Mutating a minibinder against an HTH tetR-type domain-containing protein

The target is an HTH tetR-type domain-containing protein from the Terrabacteria group.

Target sequence: MAATKHAQAIKNDTKDFITTAMLQLLTKEKLSTLTVSQVCKKAGVSRMAFYRNFDGLEQILYEYYQPKIAAVFDVIRQNSQFSSKFDSLLQFFNTFGDDLLLSIDRGYEPIIQQIFIEEITRFYAADNDEYLTAFMSAGVYAIWQKWLLDGQQKPLKEIMDFLKQFETIKGTIE

Starting binder sequence: GSSERSREAKELFQRFIELLRKVLAEGKLTEEKAEIVIDFLREQIENNRSLDEEDREELLRELEEMVEEYERLKRRRRR

Predicted starting complex, target first:
């Protein structure tokens, strides 16, 4: 019913207003220059309402991106048929690429990196030693970052072929 | 026509839409997670800087077709 949808929108409004304001400010400002007061003014909420929902500005970004990235990885994990988990990761590279570039430019990449590394770690952990998992997680992220910063010039097939070399190394170590 | 980078990005989005269609048809995501992924994917296509407008429009049509299929599937499961 229309009344139920309106009541739901009101219930979510404060977090949504704060998150929207934060993202709008980040289109032009760096994270390091933003304050809670600026976000509250933009969102039309009090500082008390802000702190009822978030501990600080970084938490806004974590709560915005984490469920989205996790849900995409849940979809990717269902792709068990392919010869390479890397083909699924290339879809992720394409999907989140603009967000990573913005996060680098606006100074909040560590938040994106944290979430991505958490998900890649889960992606590799079942099949690999703890140290190999850490290596693969950091390496995959680094290759993605480099590809984006280079302007996405290298064809993704070449990136995929390079990443597949790590599967060969894994098999050899066993 | 579309630039080479736009075509590459479009192909990857198309492959993701097809993967999502399969995952949804198999019932492997909760409705909440499905909504999160669909909304996020729509946003990413709408805002992607690599996509030419023609490729963006085609992708959005394909996504909305998949969403309609999913909505019909949800209705059948509730019956």
């Amino acid at each position: 019913m229309a009344a139920t949808k309106h009541a739901q929108a009101i219930k979510n409004d404060t977090k949504d207003f704060i998150t929207t304001a934060m993202l709008q400010l980040l289109t032009k400002e760096k994270l390091s220059t933003l304050t809670v007061s600026q976000v509250c003014k933009k969102a039309g909420v009090s500082r008390m309402a802000f702190y009822r929902n978030f501990d600080g500005l970084e938490q806004i970004l974590y709560e915005y991106y984490q469920p989205k990235i996790a849900a995409v990885f849940d979809v990717i994990r269902q792709n068990s048929q392919f010869s390479s988990k890397f083909d699924s990761l290339l879809q992720f590279f394409n999907t989140f690429g603009d967000d990573l570039l913005l996060s680098i430019d606006r100074g909040y990449e560590p938040i994106i990196q944290q979430i991505f590394i958490e998900e890649i770690t889960r992606f590799y952990a079942a099949d690999n030693d703890e140290y190999l998992t850490a290596f693969m997680s950091a390496g995959v992220y680094a290759i993605w970052q480099k590809w984006l910063l280079d302007g996405q010039q290298k064809p993704l097939k070449e990136i995929m072929d390079f990443l597949k070399q790590f599967e060969t190394i894994k098999g050899t170590i066993e | 026509g579309s630039s080479e980078r736009s075509r590459e990005a479009k192909e990857l989005f198309q492959r993701f839409i097809e993967l999502l269609r399969k995952v949804l048809a198999e019932g492997k995501l909760t409705e909440e997670k499905a909504e999160i992924v669909i909304d996020f994917l729509r946003e990413q296509i709408e805002n992607n800087r690599s996509l030419d407008e023609e490729d963006r429009e085609e992708l959005l049509r394909e996504l909305e077709e998949m969403v309609e299929e999913y909505e019909r599937l949800k209705r059948r499961r509730r019956r």

All structures and binding effects here are computed, not measured at the bench.

1. The first candidate is Arg5Thr+Val23Gln, both in the binder's first helix. Arg5 hydrogen bonds to target Asn94 and Gln152 and rests against Trp147, while Val23 touches target Gln78. What follows for binding is a predicted impairment. Gln23 adds a hydrogen bond to the backbone of target Val75, but Thr5 has no stable contact. Losing arginine's reach may outweigh that gain, though neither mutation is isolated. The starting design stays the baseline.

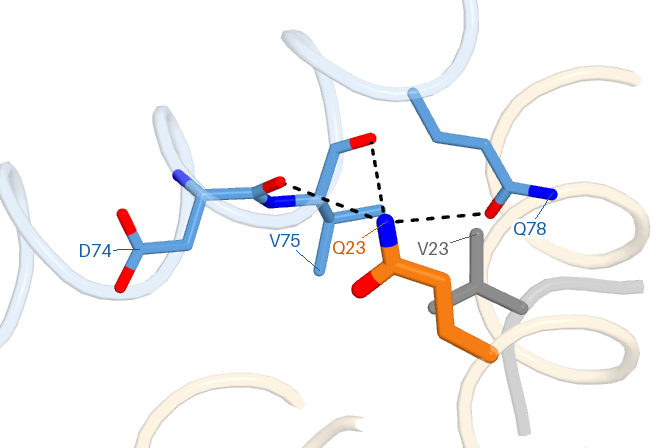
Val23Gln beside target Asp74, Val75 and Gln78, with the old side chain gray, the new one orange and target residues blue. Only one of the repeated predictions is pictured each time, with dashes for its possible hydrogen bonds; a bond that most other predictions lack is treated as absent in the text.

2. Phe16Met+Leu19Phe alters the middle of the first helix. Phe16 lies against target Val72, Val75, Ile76 and Gln91, and Leu19 against target Val75 and Asn79. What the pair does, basically, is reduce predicted binding. No reliable bound arrangement emerges, so I can only guess that relocating the aromatic ring spoils the fit to this largely hydrophobic patch. Both are dropped.

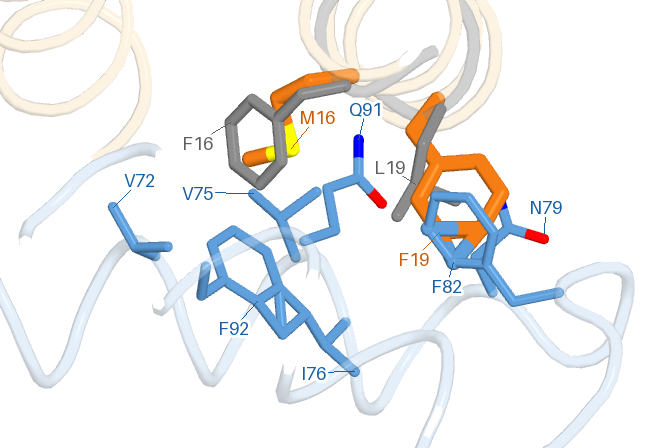
Phe16Met+Leu19Phe with target Val72, Val75, Ile76, Asn79 and Gln91.

3. Lys33Tyr replaces a second-helix lysine that forms a salt bridge with target Asp74. As for this mutation, the binder ends up with far worse predicted binding, and the baseline stands. The candidate cannot be placed on the target with any certainty. Tyrosine is bulky and neutral, so losing the charge pair is a plausible cause.

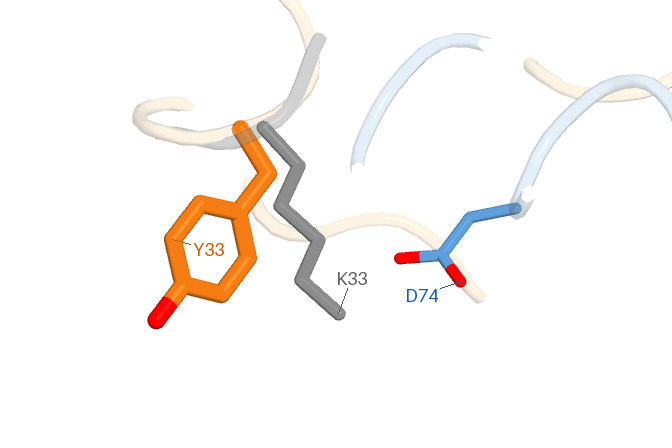
Lys33Tyr near target Asp74, with the variant laid onto the earlier design's pose.

4. Ile36Pro+Arg49Ala changes a second-helix residue touching target Lys68 and Ala71, plus a loop residue holding target Asp98 through a salt bridge and a backbone hydrogen bond. Quick pass on the prediction: this seems to hurt binding, so neither is kept. There is no trustworthy complex to inspect. Proline tends to disrupt helices and alanine cannot pair with a charge, so either could be responsible.

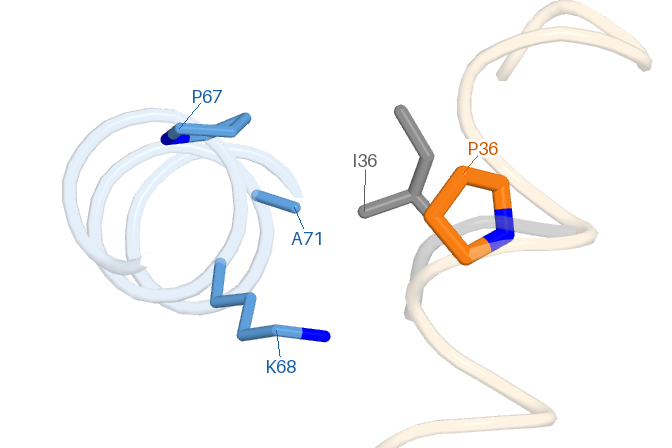
Ile36Pro with target Pro67, Lys68 and Ala71.

5. Next is Ala9Ser+Asn48Lys. In the first helix, Ala9 makes a backbone hydrogen bond to target Asn94, while Asn48, in the loop, only grazes target Asn94 and Asp98. The variant shows improved predicted binding and becomes the baseline. Ser9 adds a side-chain hydrogen bond to target Asn94. Lys48 lies against that same residue, bonds to its backbone and forms a salt bridge with target Asp98. A small hydroxyl and a long positive side chain both appear to suit this polar patch, but the credit cannot be divided.

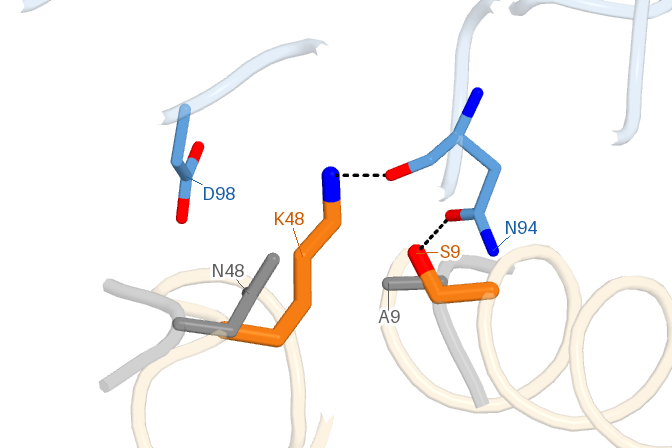
Ala9Ser+Asn48Lys with target Asn94 and Asp98.

6. The binder is changed by Glu8Arg+Phe16Tyr, both in the first helix. Glu8 touches target Leu156 and hydrogen bonds to its backbone, and Phe16 sits against target Val72, Val75 and Gln91. What follows is weaker computed binding, and the pair is dropped. Arg8 finds no lasting partner, while Tyr16 bonds to the backbone of target Val72 and trades target Gln91 for Ile76. Either the lost glutamate contact or a hydroxyl in greasy surroundings could be the cost.

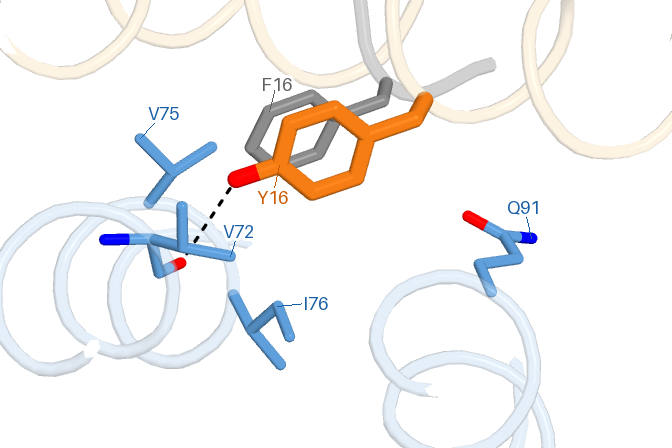
Phe16Tyr with target Val72, Val75, Ile76 and Gln91.

7. Leu19Met puts a longer, unbranched side chain where leucine touches target Val75 and Asn79. What it does, basically, is leave predicted binding about as it was, so the baseline keeps leucine. On the target, Met19 retains Asn79 and reaches Phe82 and Gln91 but lets go of Val75. That looks like an even trade.

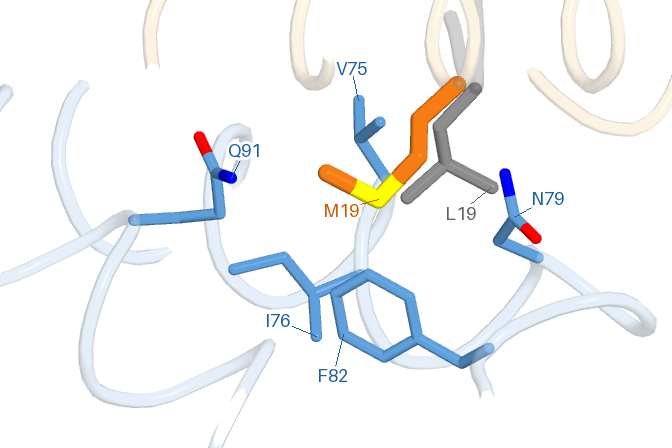
Leu19Met with target Val75, Ile76, Asn79, Phe82 and Gln91.

8. Glu8Arg now comes alone, replacing the glutamate bonded to the backbone of target Leu156. As for this candidate, it ends up predicted to bind about as well as before, and is not adopted. Arg8 again has no stable contact, and binder Ser9 loses its bonds to target Asn94, while binder Leu29 picks up target Asp74. The glutamate seems dispensable, which points to Phe16Tyr as the likelier problem in candidate 6.

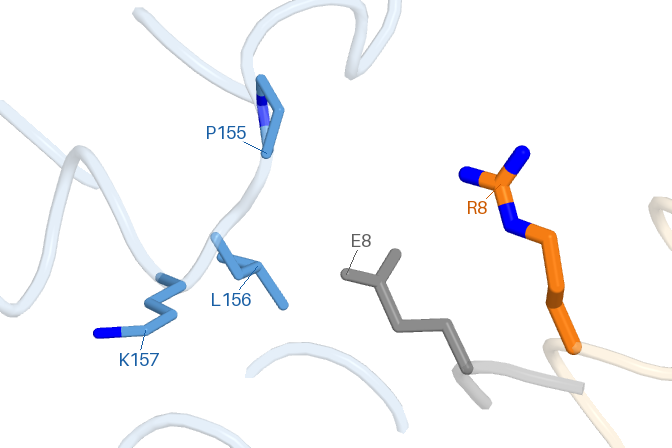
Glu8Arg with target Pro155, Leu156 and Lys157.

9. Lys48Tyr replaces the loop lysine that bonds to the backbone of target Asn94 and pairs with target Asp98. Quick pass: it seems binding-neutral in the prediction, and lysine stays. Tyr48 gives up the salt bridge but touches both target residues, hydrogen bonding to the asparagine's backbone and side chain. Those contacts probably compensate, so a positive charge does not look essential here.

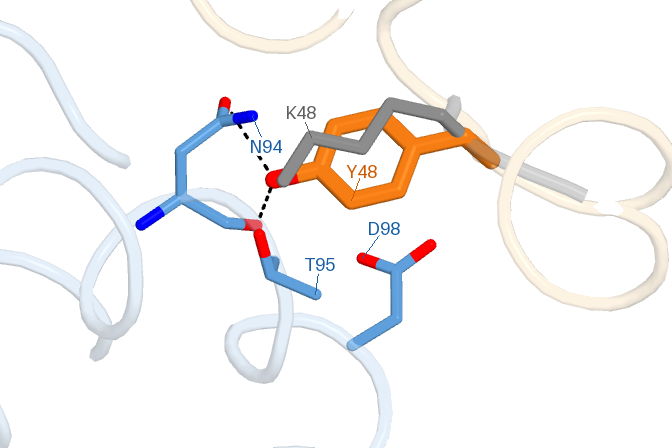
Lys48Tyr with target Asn94, Thr95 and Asp98.

10. Arg15Asp reverses a charge in the first helix. Arg15 pairs with target Asp87 in the starting design, but in this baseline it only brushes target Asp87 and Gln91. The variant shows improved computed binding and is carried forward. Asp15 hardly reaches target Gln91, and binder Phe13 and Gln44 lose contact with target Thr95, so the contacts don't explain the gain. An effect on the binder's own charge balance is possible.

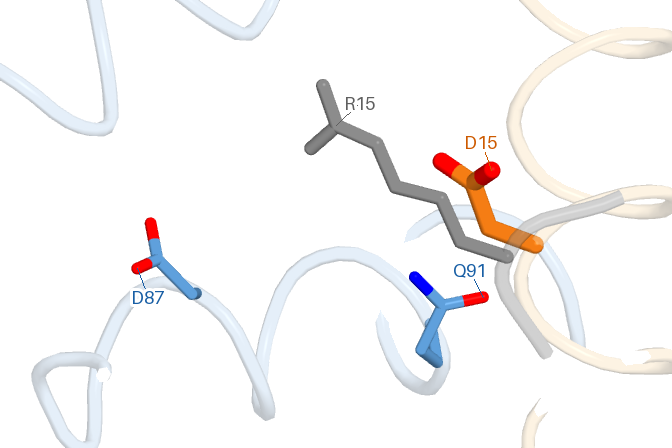
Arg15Asp with target Asp87 and Gln91.

11. The binder is changed by Phe40Arg, at a second-helix ring nestled against target Lys68, Val72, Thr95 and Phe96. What follows for modelled binding is impairment, so the ring stays. On the target, Arg40 gains a salt bridge with Asp99 and a hydrogen bond to the Thr95 backbone, but leaves Lys68 and Val72. The new polar bonds probably cannot repay the lost hydrophobic packing and the cost of stripping water from a charge.

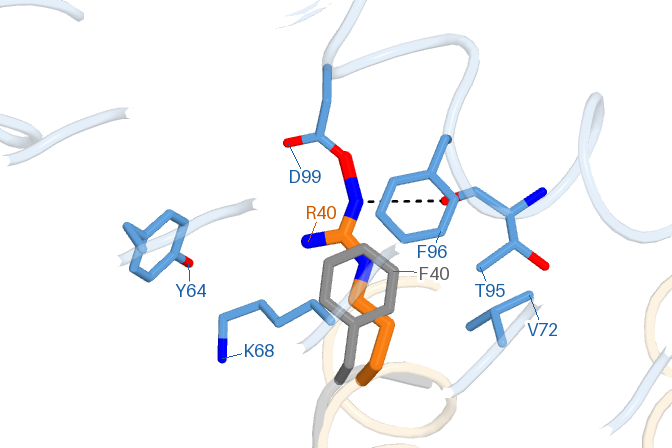
Phe40Arg with target Tyr64, Lys68, Val72, Thr95, Phe96 and Asp99.

12. Leu19Met returns on the baseline carrying Asp15, where leucine still touches target Val75 and Asn79. What it does, basically, is boost predicted binding, making this the new baseline. Met19 now keeps both target contacts and adds target Ile76 and Gln91, and binder Ile36 gains target Pro67. Extending the packing without surrendering the valine likely separates this from candidate 7. A mutation's value can depend on its neighbors, and binder position 15 is about one helical turn away.

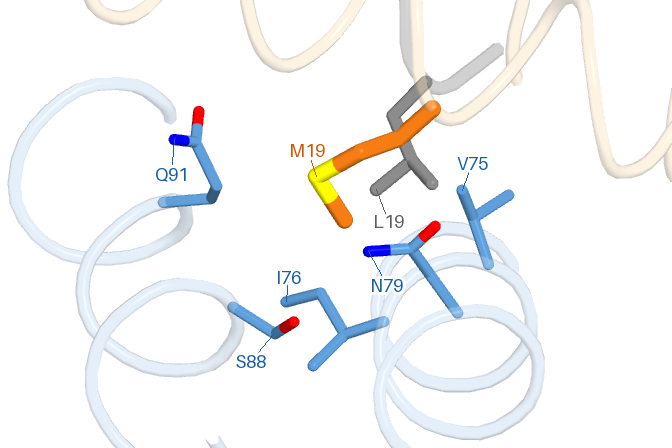
Leu19Met with target Val75, Ile76, Asn79, Ser88 and Gln91.

13. Phe13Tyr adds a hydroxyl to a first-helix ring that leans on target Asn94. As for this mutation, the binder ends up binding worse in the prediction, and phenylalanine stays. Tyr13 keeps that contact, but binder Met19 slips off target Val75 and Ile76, and binder Lys48 loses its salt bridge to target Asp98. The hydroxyl may shift how the whole helix sits.

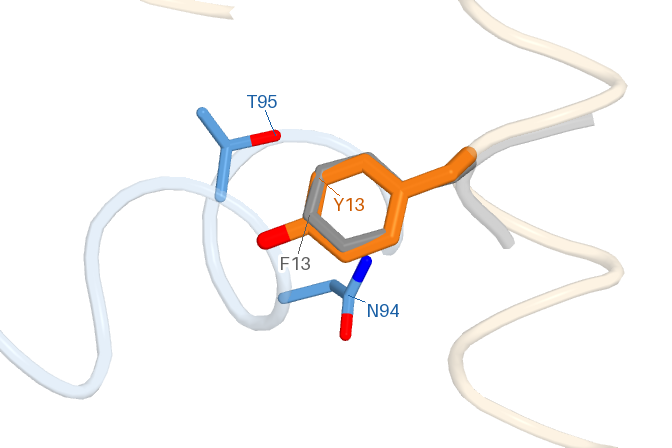
Phe13Tyr with target Asn94 and Thr95.

14. Phe40Arg returns on the baseline carrying Met19, where the ring still contacts target Lys68, Val72, Thr95 and Phe96. Quick pass: it seems to hurt computed binding, and is dropped. Arg40 makes the same trade as in candidate 11. Binder Gln44 also loses its hydrogen bond to target Asp99, perhaps because arginine competes for it. In both backgrounds the site appears to prefer the nonpolar ring.

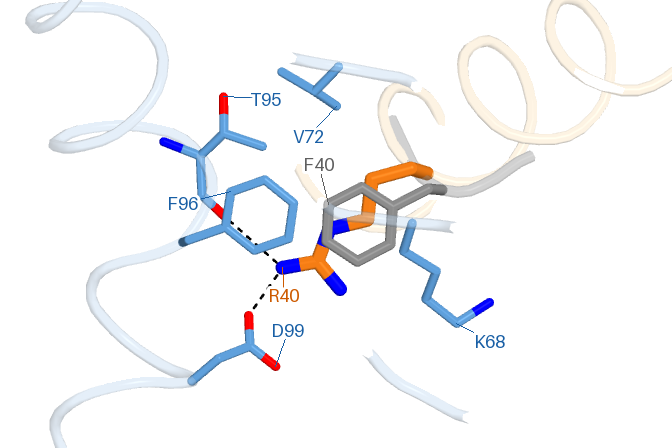
Phe40Arg with target Lys68, Val72, Thr95, Phe96 and Asp99.

15. Lys33Thr shortens the side chain that lies against target Asp74 and pairs with its charge. The variant shows reduced predicted binding and is not kept. Thr33 touches target Ala71 instead. Since both a small and a large neutral replacement fare worse than lysine, the salt bridge is probably what matters.

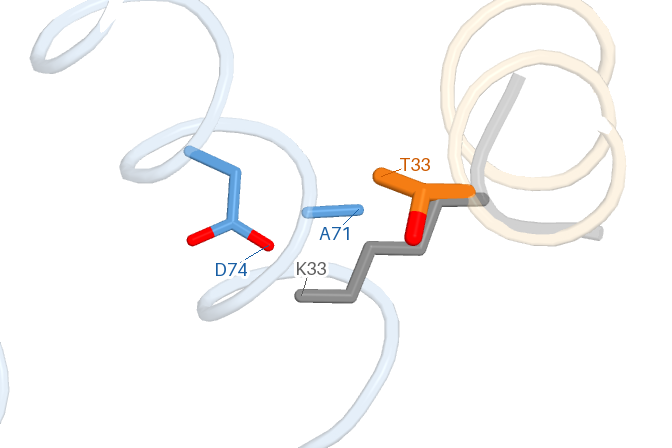
Lys33Thr with target Ala71 and Asp74.

16. The binder is changed by Leu12Gln, at a first-helix residue touching target Asn94 and Leu156. What follows is an expected loss of binding strength, so leucine stays. Gln12 touches the same residues, although binder Phe40 loses target Val72. The local contacts don't explain the drop, but a polar amide is plausibly a poorer partner for the target's leucine.

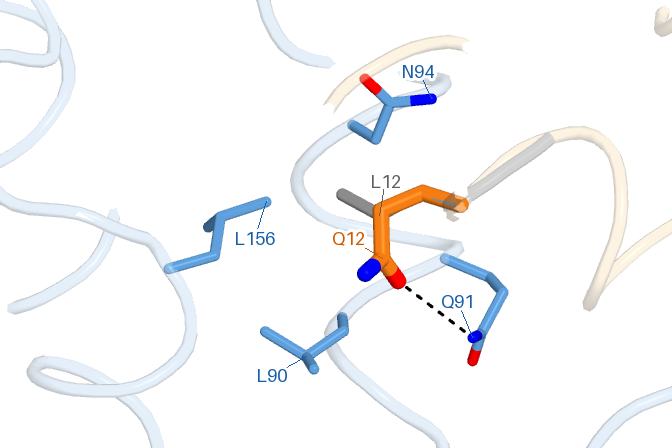
Leu12Gln with target Leu90, Gln91, Asn94 and Leu156.

17. Gln44Met replaces a second-helix amide that hydrogen bonds to target Asp99. What it does, basically, is reduce modelled binding, and the baseline holds. Met44 settles against target Phe92 and Phe96 but loses the hydrogen bond. Farther away, binder Glu8 loses its bond to target Leu156, and binder Leu12 its packing there. Reaching the aromatic residues may tilt the binder, so extra hydrophobic contact is no guarantee of a gain.

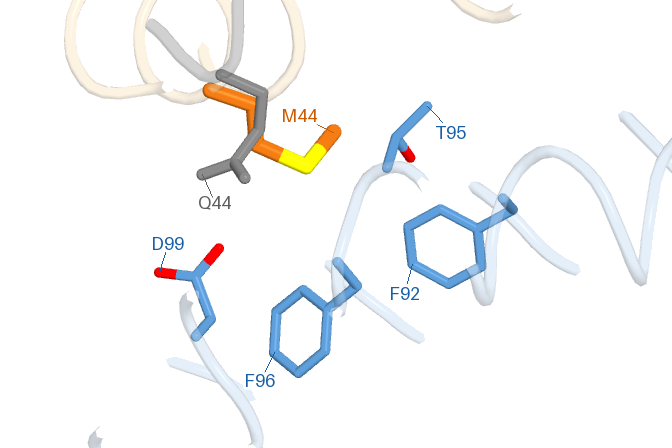
Gln44Met with target Phe92, Thr95, Phe96 and Asp99.

18. Arg5His+Met19Ile alters the first helix. By now Arg5 only skims target Gly151 and Gln152, whereas Met19 spans target Val75, Ile76, Asn79 and Gln91. As for this pair, the binder ends up with worse predicted binding, and both are dropped. His5 remains marginal, and Ile19 loses target Val75 and Ile76. The shorter, branched isoleucine is the likelier culprit, though it is not tested alone.

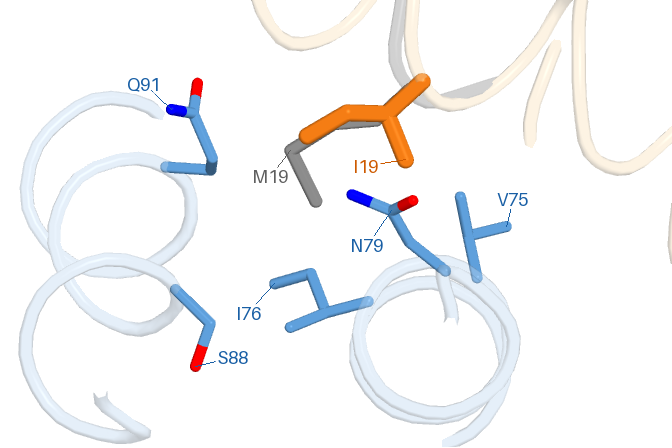
Met19Ile with target Val75, Ile76, Asn79, Ser88 and Gln91.

The best design overall is candidate 12, carrying Ala9Ser+Arg15Asp+Leu19Met+Asn48Lys. It is predicted to bind far better than the starting design, with a confidently modelled interface.

Final binder sequence: GSSERSRESKELFQDFIEMLRKVLAEGKLTEEKAEIVIDFLREQIENKRSLDEEDREELLRELEEMVEEYERLKRRRRR

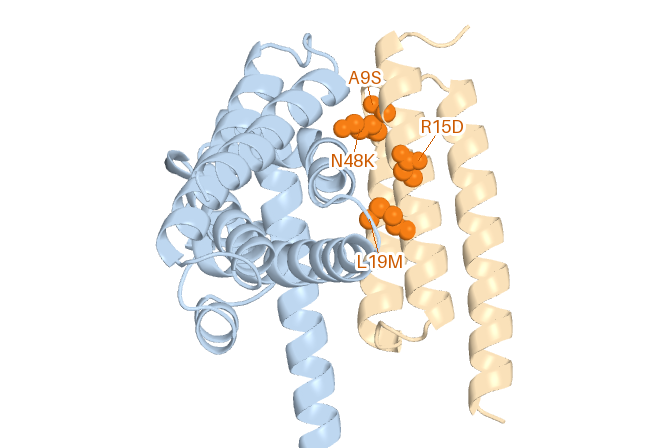
The whole final complex, with the target pale blue, the binder pale orange and side chains that differ from the start as orange spheres.

So what does this target want? The predictions favor a hydrophobic center, with binder Phe16 and Phe40 against the target surface around Val72, Val75 and Phe96. They favor flexible Met19 where it can cover target Val75 and Ile76, as it does alongside binder Asp15. Binder Leu12 and Phe13 are best left nonpolar, and binder Ile36 and Val37 continue the packing around target Ala71.

Around that center, they favor matched polar partners: binder Lys33 for target Asp74, binder Gln44 for target Asp99, and binder Ser9 and Lys48, introduced together, for target Asn94 and Asp98, with binder Arg49 alongside. Binder position 48 also tolerates tyrosine and position 8 arginine, while position 15 prefers aspartate to arginine for unclear reasons.

In the binder, the predictions argue against neutralizing Lys33, putting arginine at position 40, adding polarity at 12 or 13, and trading Gln44's hydrogen bond for hydrophobic contact. Replacing Phe16, shortening Arg5 or Met19, and putting proline in the second helix also look unfavorable, but that evidence comes only from paired mutations.